Client: The target is selenide, water dikinase from Rhodobacterales: MSPRPQLVLIGGGHAHALVLREQPLPSGLSVTLIDPSPKAAYSGMLPGFIAGHYPRAALEIDLARLATAAGARLVTGRAEGIDRARRHVLVAGQAPVPYDILSLDIGITSDLPDLAGFADHAVPAKPLGHFADRWAGFLAGVAAGRSVPRVAVIGAGVAGVELALAARYRLAQNGAAPEVTLIDAADEILRELRPGARAALLAAIGRAGIALRTGGRIARIGPEGVTLATGETIPAAFVIGAAGARPQGWLVETGLGLTDGFVTVDRTLRSVSDPRIFAAGDCAHLSHAPRPKAGVFAVREAPILRQNLIAALTAGRLRAYRPQRHYLKLVSMGEKRAAADRLALRIEGRWVWRWKDRIDRGFMRRFHDLPPAGRP

The starting design is a 70-residue minibinder: DDLDDFDENDRRVRRILLLIIEAVYEDFKDFDDFDKDRFERLYDKIKNTDDDDLEDLIFEFIDFLFDLEY

Computed backbone of the complex, before any changes:
């Protein structure tokens, strides 16, 4: 048995990043962060990165430096399971990582494994690091004349619309006439937004000349583009997967209580089915007060999560997390314009983008002042 | 077109800021970490400022939201 309690954090999501950033964890704990990448990306800045408004480094958290500054060990690897009987995290191609208390902040996926050809011919928008590399390669290919500036985006929720608008804007900067198609199975899109923000985004799609294809199912994706169930092929040289907030599939095999594939947690962010396991952020389903999958909830979860992880390791009292009912959603439009979704009014413009930019950069500044990796 | 002309729509922007901060107050007023004094000062500024300082007020408003939610 380890002489020090073992705290394991799976995923470098916003809640875990803030748990490690904001206050030192007790020195008597052994803390391990597990993430497949040494860098986590702030998803709120992804559309701006695609549009060319930010360099990649501006939206990246250096998890190695963060872990070192917090006195934690980073295990770079993909968690693929939890052996709850032995209390081990299974990490692809590596020795299992033992835990006394475990926390999950692994986000969601845009991967569509059941869609024929998706793995070979499309790029999920999450996880972000792989997407960014593929996007850079595509832009280089377009600049060199090896690729046509033709993009399809699968999924027309807010994220897909932002990505389509950003891709359209970025490709237009090269003087080419880009073709961007936004595809969704639903007959109407963006119904989750209040009327003003919805109207603003629909108008932005129209102004950008993005082709909107609704109501049809995708049969497959190939090298020529996206083939609909009707047999029509939407030509595309780059296909982005942005359909829905899908839970990570490996959670099913853990035996944890799940709601729609997400980890069901109580008001303390603890799993309803395993008292040693917590979950926060987009991978968690808050059973007492369900909320949309939005990064702002992870930020306010973080201080409660930190307290409860320590309490679980030290026989302390757990505290309840109370989510806010609403939040200000700022949705970028490719160019330096954005819409605000908080009221029924149509609120959009360059000034809204300046709000978003200030918030996003402010969030990232928390992580830019870290000591270099490997310095205690 | 109020979407592109921040300065010519100061009255509309002020009205929007008031509506948003009132909604934020209703969502957060009972949270232990809600800074009521800062809210009241900012709310009074939004109601009473008639000058060219609206841009600075917007940034103060954004910083308040950031500290509350981020």
């Amino acid at each position: 048995m380890s002489p020090r309690p073992q705290l394991v954090l799976i995923g470098g999501g916003h809640a875990h990043a803030l748990v490690l950033r904001e206050q030192p964890l007790p020195s008597g704990l052994s803390v391990t962060l597990i993430d497949p990448s040494p860098k986590a990306a702030y998803s709120g800045m992804l559309p701006g990165f695609i549009a060319g408004h930010y360099p990649r480094a501006a939206l990246e958290i250096d998890l190695a430096r963060l872990a070192t500054a917090a006195g934690a060990r980073l295990v770079t690897g993909r968690a693929e399971g939890i052996d709850r009987a032995r209390r081990h995290v299974l990490v692809a191609g590596q020795a299992p990582v033992p835990y006394d208390i475990l926390s999950l902040d692994i986000g969601i996926t845009s991967d569509l494994p059941d869609l024929a050809g998706f793995a070979d011919h499309a790029v999920p928008a999450k996880p972000l690091g792989h997407f960014a590399d593929r996007w850079a390669g595509f832009l280089a290919g377009v600049a060199a004349g090896r690729s046509v500036p033709r993009v399809a985006v699968i999924g027309a929720g807010v994220a897909g619309v932002e990505l389509a608008l950003a891709a359209r804007y970025r490709l237009a900067q090269n003087g080419a006439a880009p073709e961007v198609t936004l595809i969704d199975a639903a007959d109407e899109i963006l119904r989750e937004l209040r009327p003003g923000a919805r109207a603003a985004l629909l108008a932005a799609i129209g102004r950008a000349g993005i082709a909107l294809r609704t109501g049809g199912r995708i049969a497959r994706i190939g090298p020529e583009g996206v083939t609909l169930a009707t047999g029509e092929t939407i030509p595309a040289a780059f296909v982005i997967g942005a359909a829905g907030a899908r839970p990570q599939g490996w959670l099913v095999e853990t035996g944890l209580g799940l709601t729609d594939g997400f980890v069901t947690v109580d008001r303390t962010l603890r799993s309803v089915s395993d008292p040693r396991i917590f979950a926060a952020g987009d991978c968690a389903h808050l059973s007492h007060a369900p909320r949309p999958k939005a990064g702002v909830f992870a930020v306010r979860e973080a201080p409660i999560l930190r307290q409860n992880l320590i309490a679980a390791l030290t026989a302390g009292r757990l505290r309840a997390y109370r989510p806010q009912r609403h939040y200000l959603k700022l949705v970028s439009m490719g160019e330096k314009r954005a819409a605000a979704d908080r009221l029924a009014l149509r609120i959009e413009g360059r000034w809204v983008w300046r709000w978003k930019d200030r918030i996003d950069r402010g969030f990232m500044r928390r992580f830019h002042d870290l000591p270099p990796a490997g310095r205690p | 077109d109020d979407l592109d002309d921040f300065d010519e729509n100061d009255r509309r922007v002020r009205r929007i800021l008031l509506l948003i901060i009132e909604a934020v107050y209703e969502d957060f007023k009972d949270f232990d970490d809600f800074d009521k004094d800062r809210f009241e000062r900012l709310y009074d500024k939004i109601k009473n400022t008639d000058d060219d300082d609206l841009e600075d007020l917007i940034f103060e408003f954004i910083d308040f939201l950031f500290d509350l939610e981020y």

How does it sit?

Consultant: Structures and outcomes here all come from a computational model, with nothing measured. Binder helices 1 and 3 cover a hydrophobic patch that includes the target's L343, I347, W351, W355 and I359. Around it, binder D4, D27, D33, E55 and D63 form salt bridges with target R337, R342, R300, R354 and R358, respectively.

Client: What does L19I do in helix 1?

Consultant: This mutant is predicted to bind far more weakly than the start. L19 rests against target L343; isoleucine keeps that contact and adds L345, while binder I20 reaches I347. However, binder R12 loses its hydrogen bond to the R346 backbone, and V13 leaves target W351. Branching nearer the backbone may shift how the helix sits.

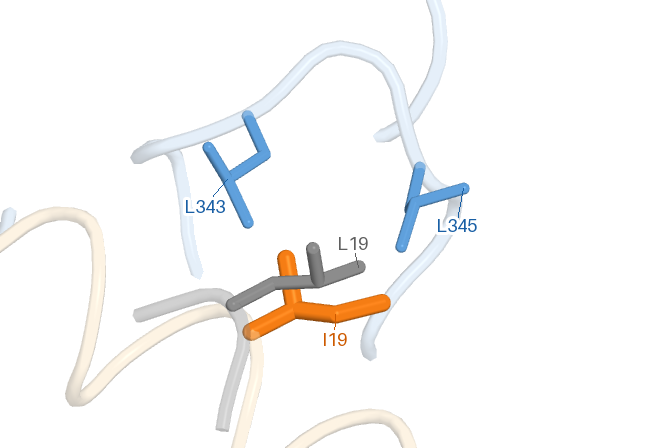
L19I beside target L343 and L345, with the old side chain gray, the new one orange and target residues blue. These views use one predicted model apiece and draw its polar contacts as dashes; a bond that most other predictions lack is treated as absent in the text.

Client: And D4S, early in that helix?

Consultant: It scores level with the start. Serine gives up the salt bridge to target R337 and finds no steady partner, and binder R12 again loses its hydrogen bond. Both links therefore look dispensable here.

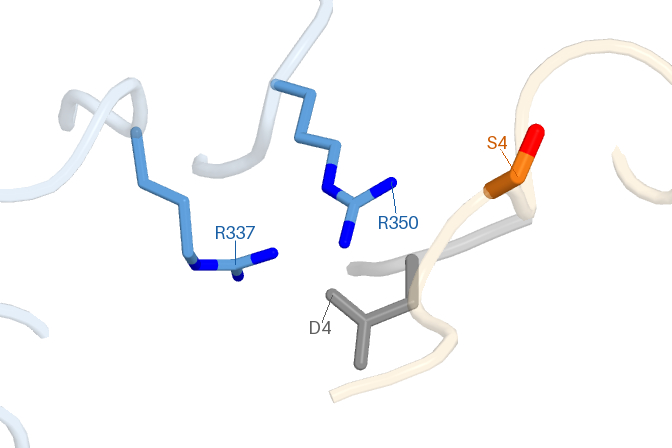
D4S with target R337 and R350.

Client: What about L3Y/L17I/E55Q?

Consultant: The predicted effect is neutral. Loop residue L3 has no stable contact, and tyrosine only grazes target W351. I17 lies on W355 as leucine does, while Q55 trades the R354 salt bridge for a glancing touch. Binder L65 gains target L328 as F61 loses W355. Opposing effects could be cancelling.

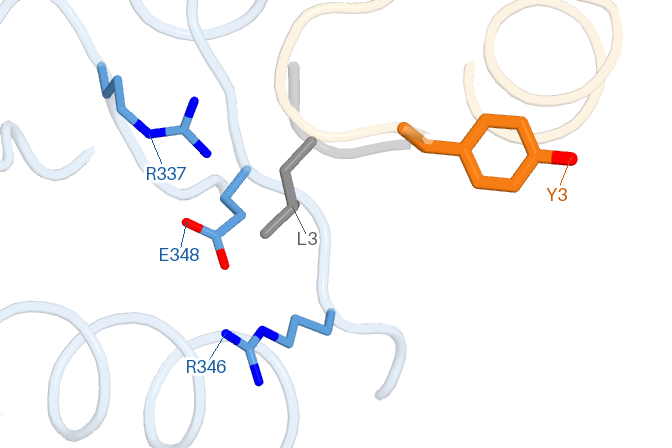
L3Y with target R337, R346 and E348.

Client: How does D33A fare?

Consultant: It brings a large predicted loss against the start. D33, in a binder loop, pairs with target R300, and alanine has no charge to offer. That bridge may anchor the loop, but the mutant's placement is too uncertain to describe its contacts.

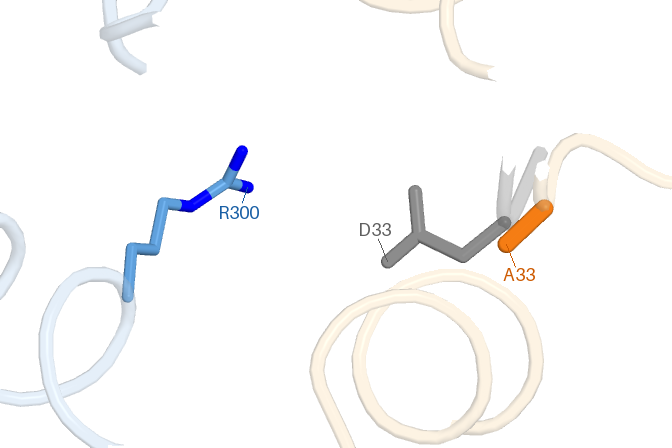
D33A with target R300.

Client: What happens with L3F?

Consultant: Predicted binding is essentially unchanged. Where leucine has no lasting partner, phenylalanine merely brushes target R354, and binder F31 picks up P323. Neither aromatic ring tried at this position seems to bury enough surface to matter.

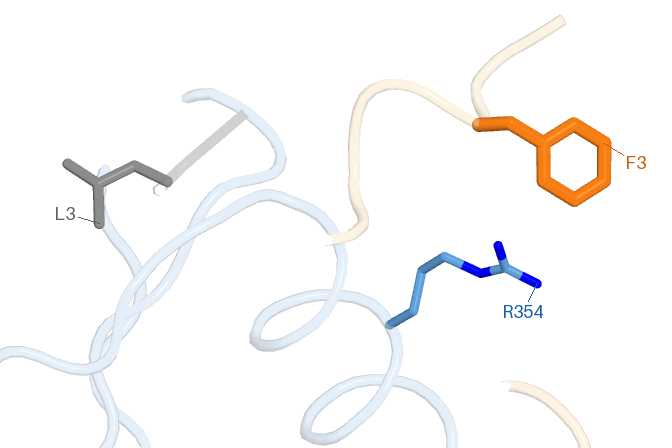
L3F near target R354, with the old binder overlaid on the new pose.

Client: And Y70W, at the binder's C-terminus?

Consultant: It scores below the start, which remains the running best. Y70 sits against target I359, and its backbone hydrogen-bonds to R366. Tryptophan exchanges both for L328. Helix 1 gains contacts with target L328, I347 and R342, but loses those with L343 and the R346 backbone. The bulkier ring may push the binder into a poorer fit.

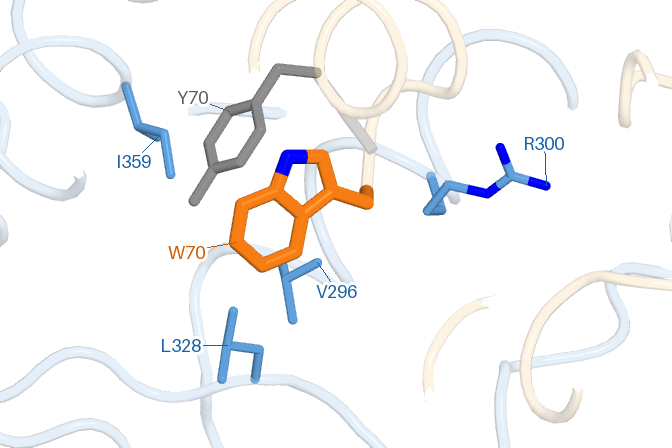
Y70W among target V296, R300, L328 and I359, with the old binder overlaid on the new pose.

Client: What does I58F do in helix 3?

Consultant: This mutant is predicted to bind much more tightly and becomes the running best. Isoleucine touches only target W355, whereas phenylalanine reaches both W351 and W355. Its larger, flat ring plausibly fills the space beside the two tryptophans.

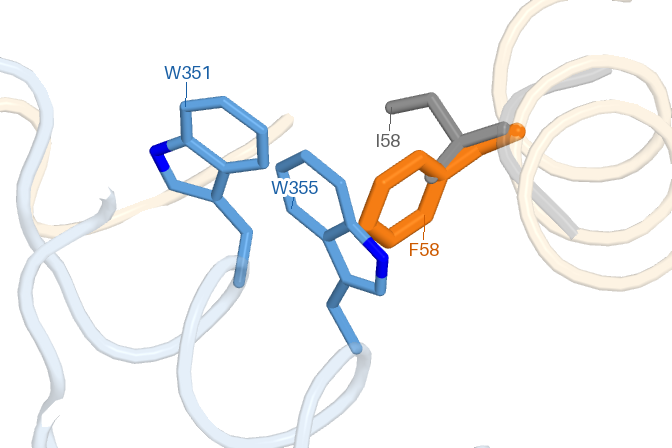
I58F with target W351 and W355.

Client: What if D4S is added to that?

Consultant: It scores about the same as I58F alone and is not kept. In this background neither aspartate nor serine holds a steady target contact, so little seems to be at stake.

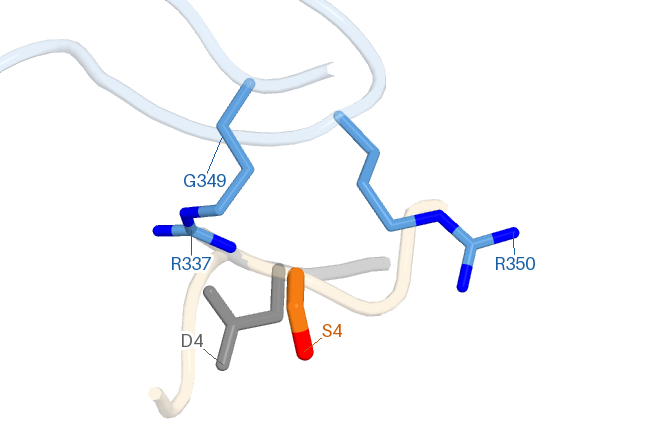
D4S with target R337, G349 and R350.

Client: And L57V, in helix 3?

Consultant: That is a predicted gain, making L57V/I58F the running best. Neither leucine nor valine consistently touches the target, so the contacts don't explain it. An indirect effect on the neighboring F58 is possible.

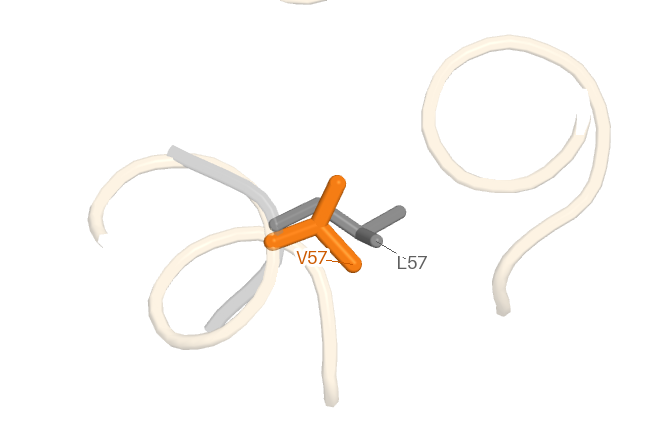
L57V, with no target residue close enough to draw.

Client: How about L3R/F6I/I62V?

Consultant: There is no clear predicted change, so the running best stands. In that design L3 lies against target W351 and hydrogen-bonds to it through the backbone; arginine does neither. I6 retains the W351 contact of F6, and V62 still meets W355, R358 and I359. Smaller hydrophobic side chains appear adequate at those two positions, at least in this combination.

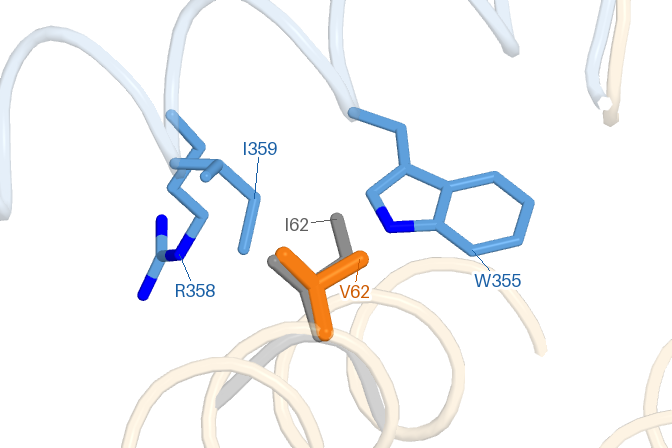
I62V with target W355, R358 and I359.

Client: What comes of F59E, in helix 3?

Consultant: It scores alongside the running best and is not carried forward. Glutamate lies against target R358 as phenylalanine does, and adds a salt bridge. The cost of stripping water from the charges may offset their attraction.

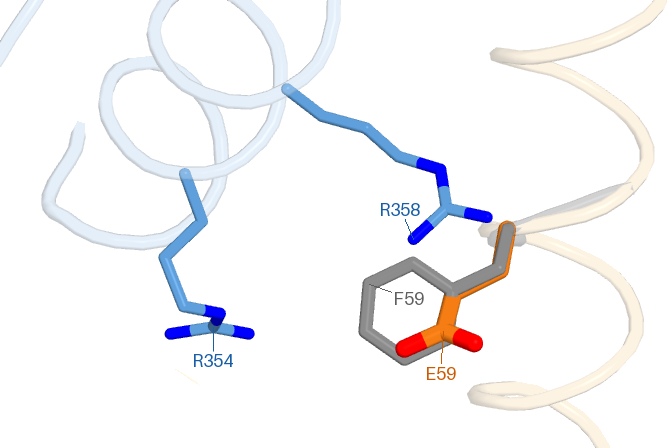
F59E with target R354 and R358.

Client: And D4S/D10I/V24E, all in helix 1?

Consultant: The predicted effect is positive, and all three substitutions join the running best. V24 hardly reaches target R342, whereas glutamate forms a salt bridge with it. D4, which in this background bridges to target R337 and R350, gives way to a serine hydrogen-bonded to R350. Position 10 has no stable contact either way. Elsewhere, binder D5 gains target G349 and a hydrogen bond to the W351 backbone, D27 gains one to the H326 backbone, and E55 loses its R354 bridge. Since D4S alone is neutral in earlier backgrounds, V24E is a plausible contributor, but no mutant separates it from D10I.

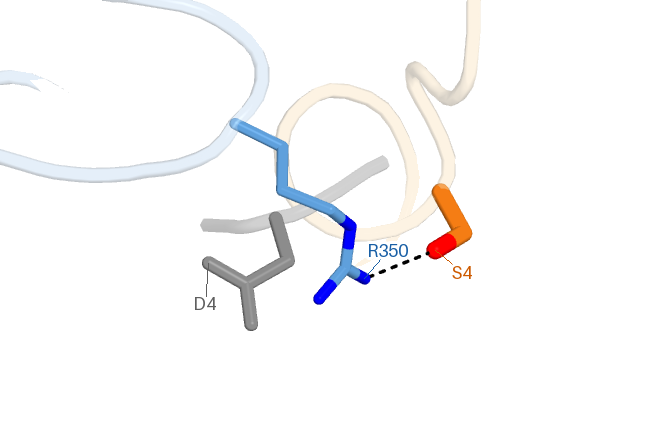
D4S near target R350, with the old binder overlaid on the new pose.

Client: What does D5P do?

Consultant: It gives neither a predicted gain nor a loss, and is not kept. D5, early in helix 1, contacts target G349 and R350 and hydrogen-bonds to the backbone of R350 and W351. Proline instead makes a backbone hydrogen bond to R354, and binder L3 loses W351 and R354. Binder D7 may compensate, taking over G349 and the R350 backbone while pairing with R337.

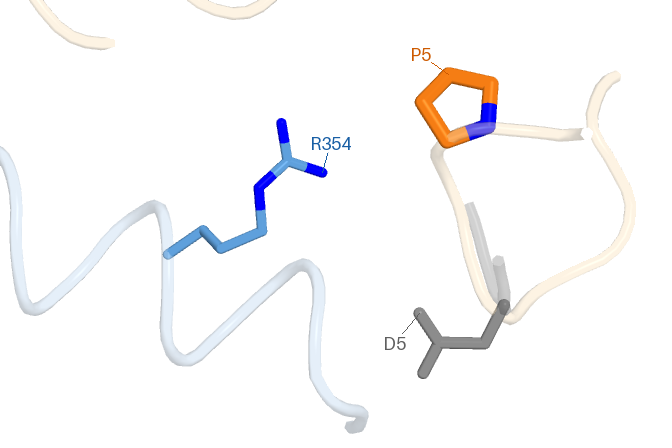
D5P near target R354, with the old binder overlaid on the new pose.

Client: Which design ranks highest overall?

Consultant: D4S/D10I/V24E/L57V/I58F, which has a confidently modelled interface and is predicted to bind far more tightly than the start: DDLSDFDENIRRVRRILLLIIEAEYEDFKDFDDFDKDRFERLYDKIKNTDDDDLEDVFFEFIDFLFDLEY

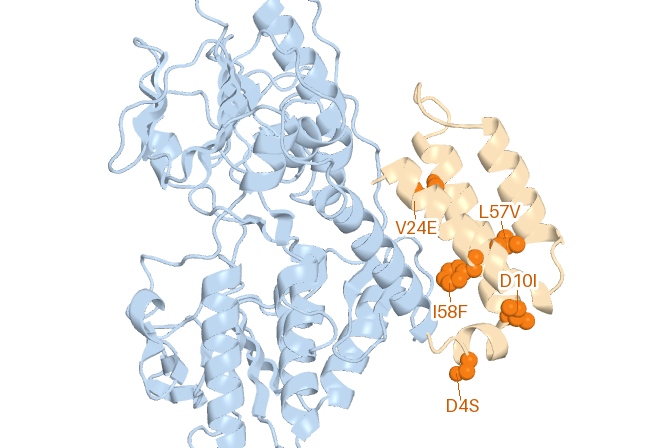
The whole final complex, with the target pale blue, the binder pale orange and side chains that differ from the start as orange spheres.

Client: So what does this target want from a binder?

Consultant: The predictions favor a hydrophobic center with an acidic rim. The clearest preference is for aromatic F58 against target W351 and W355, supported by nonpolar side chains at binder positions 6, 13, 16, 20, 62 and 66. They also favor leucine at 19 against L343, tyrosine at 70 against I359, and valine at 57 for reasons that remain unclear.

At the rim, they favor keeping binder D33 opposite R300, and E24 opposite R342 as part of its trio. Salt bridges are not equally useful, since removing one at position 4 or adding one at 59 changes little. Positions 3 to 5 tolerate the substitutions tried. The changes to avoid are D33A, Y70W and even the conservative-looking L19I.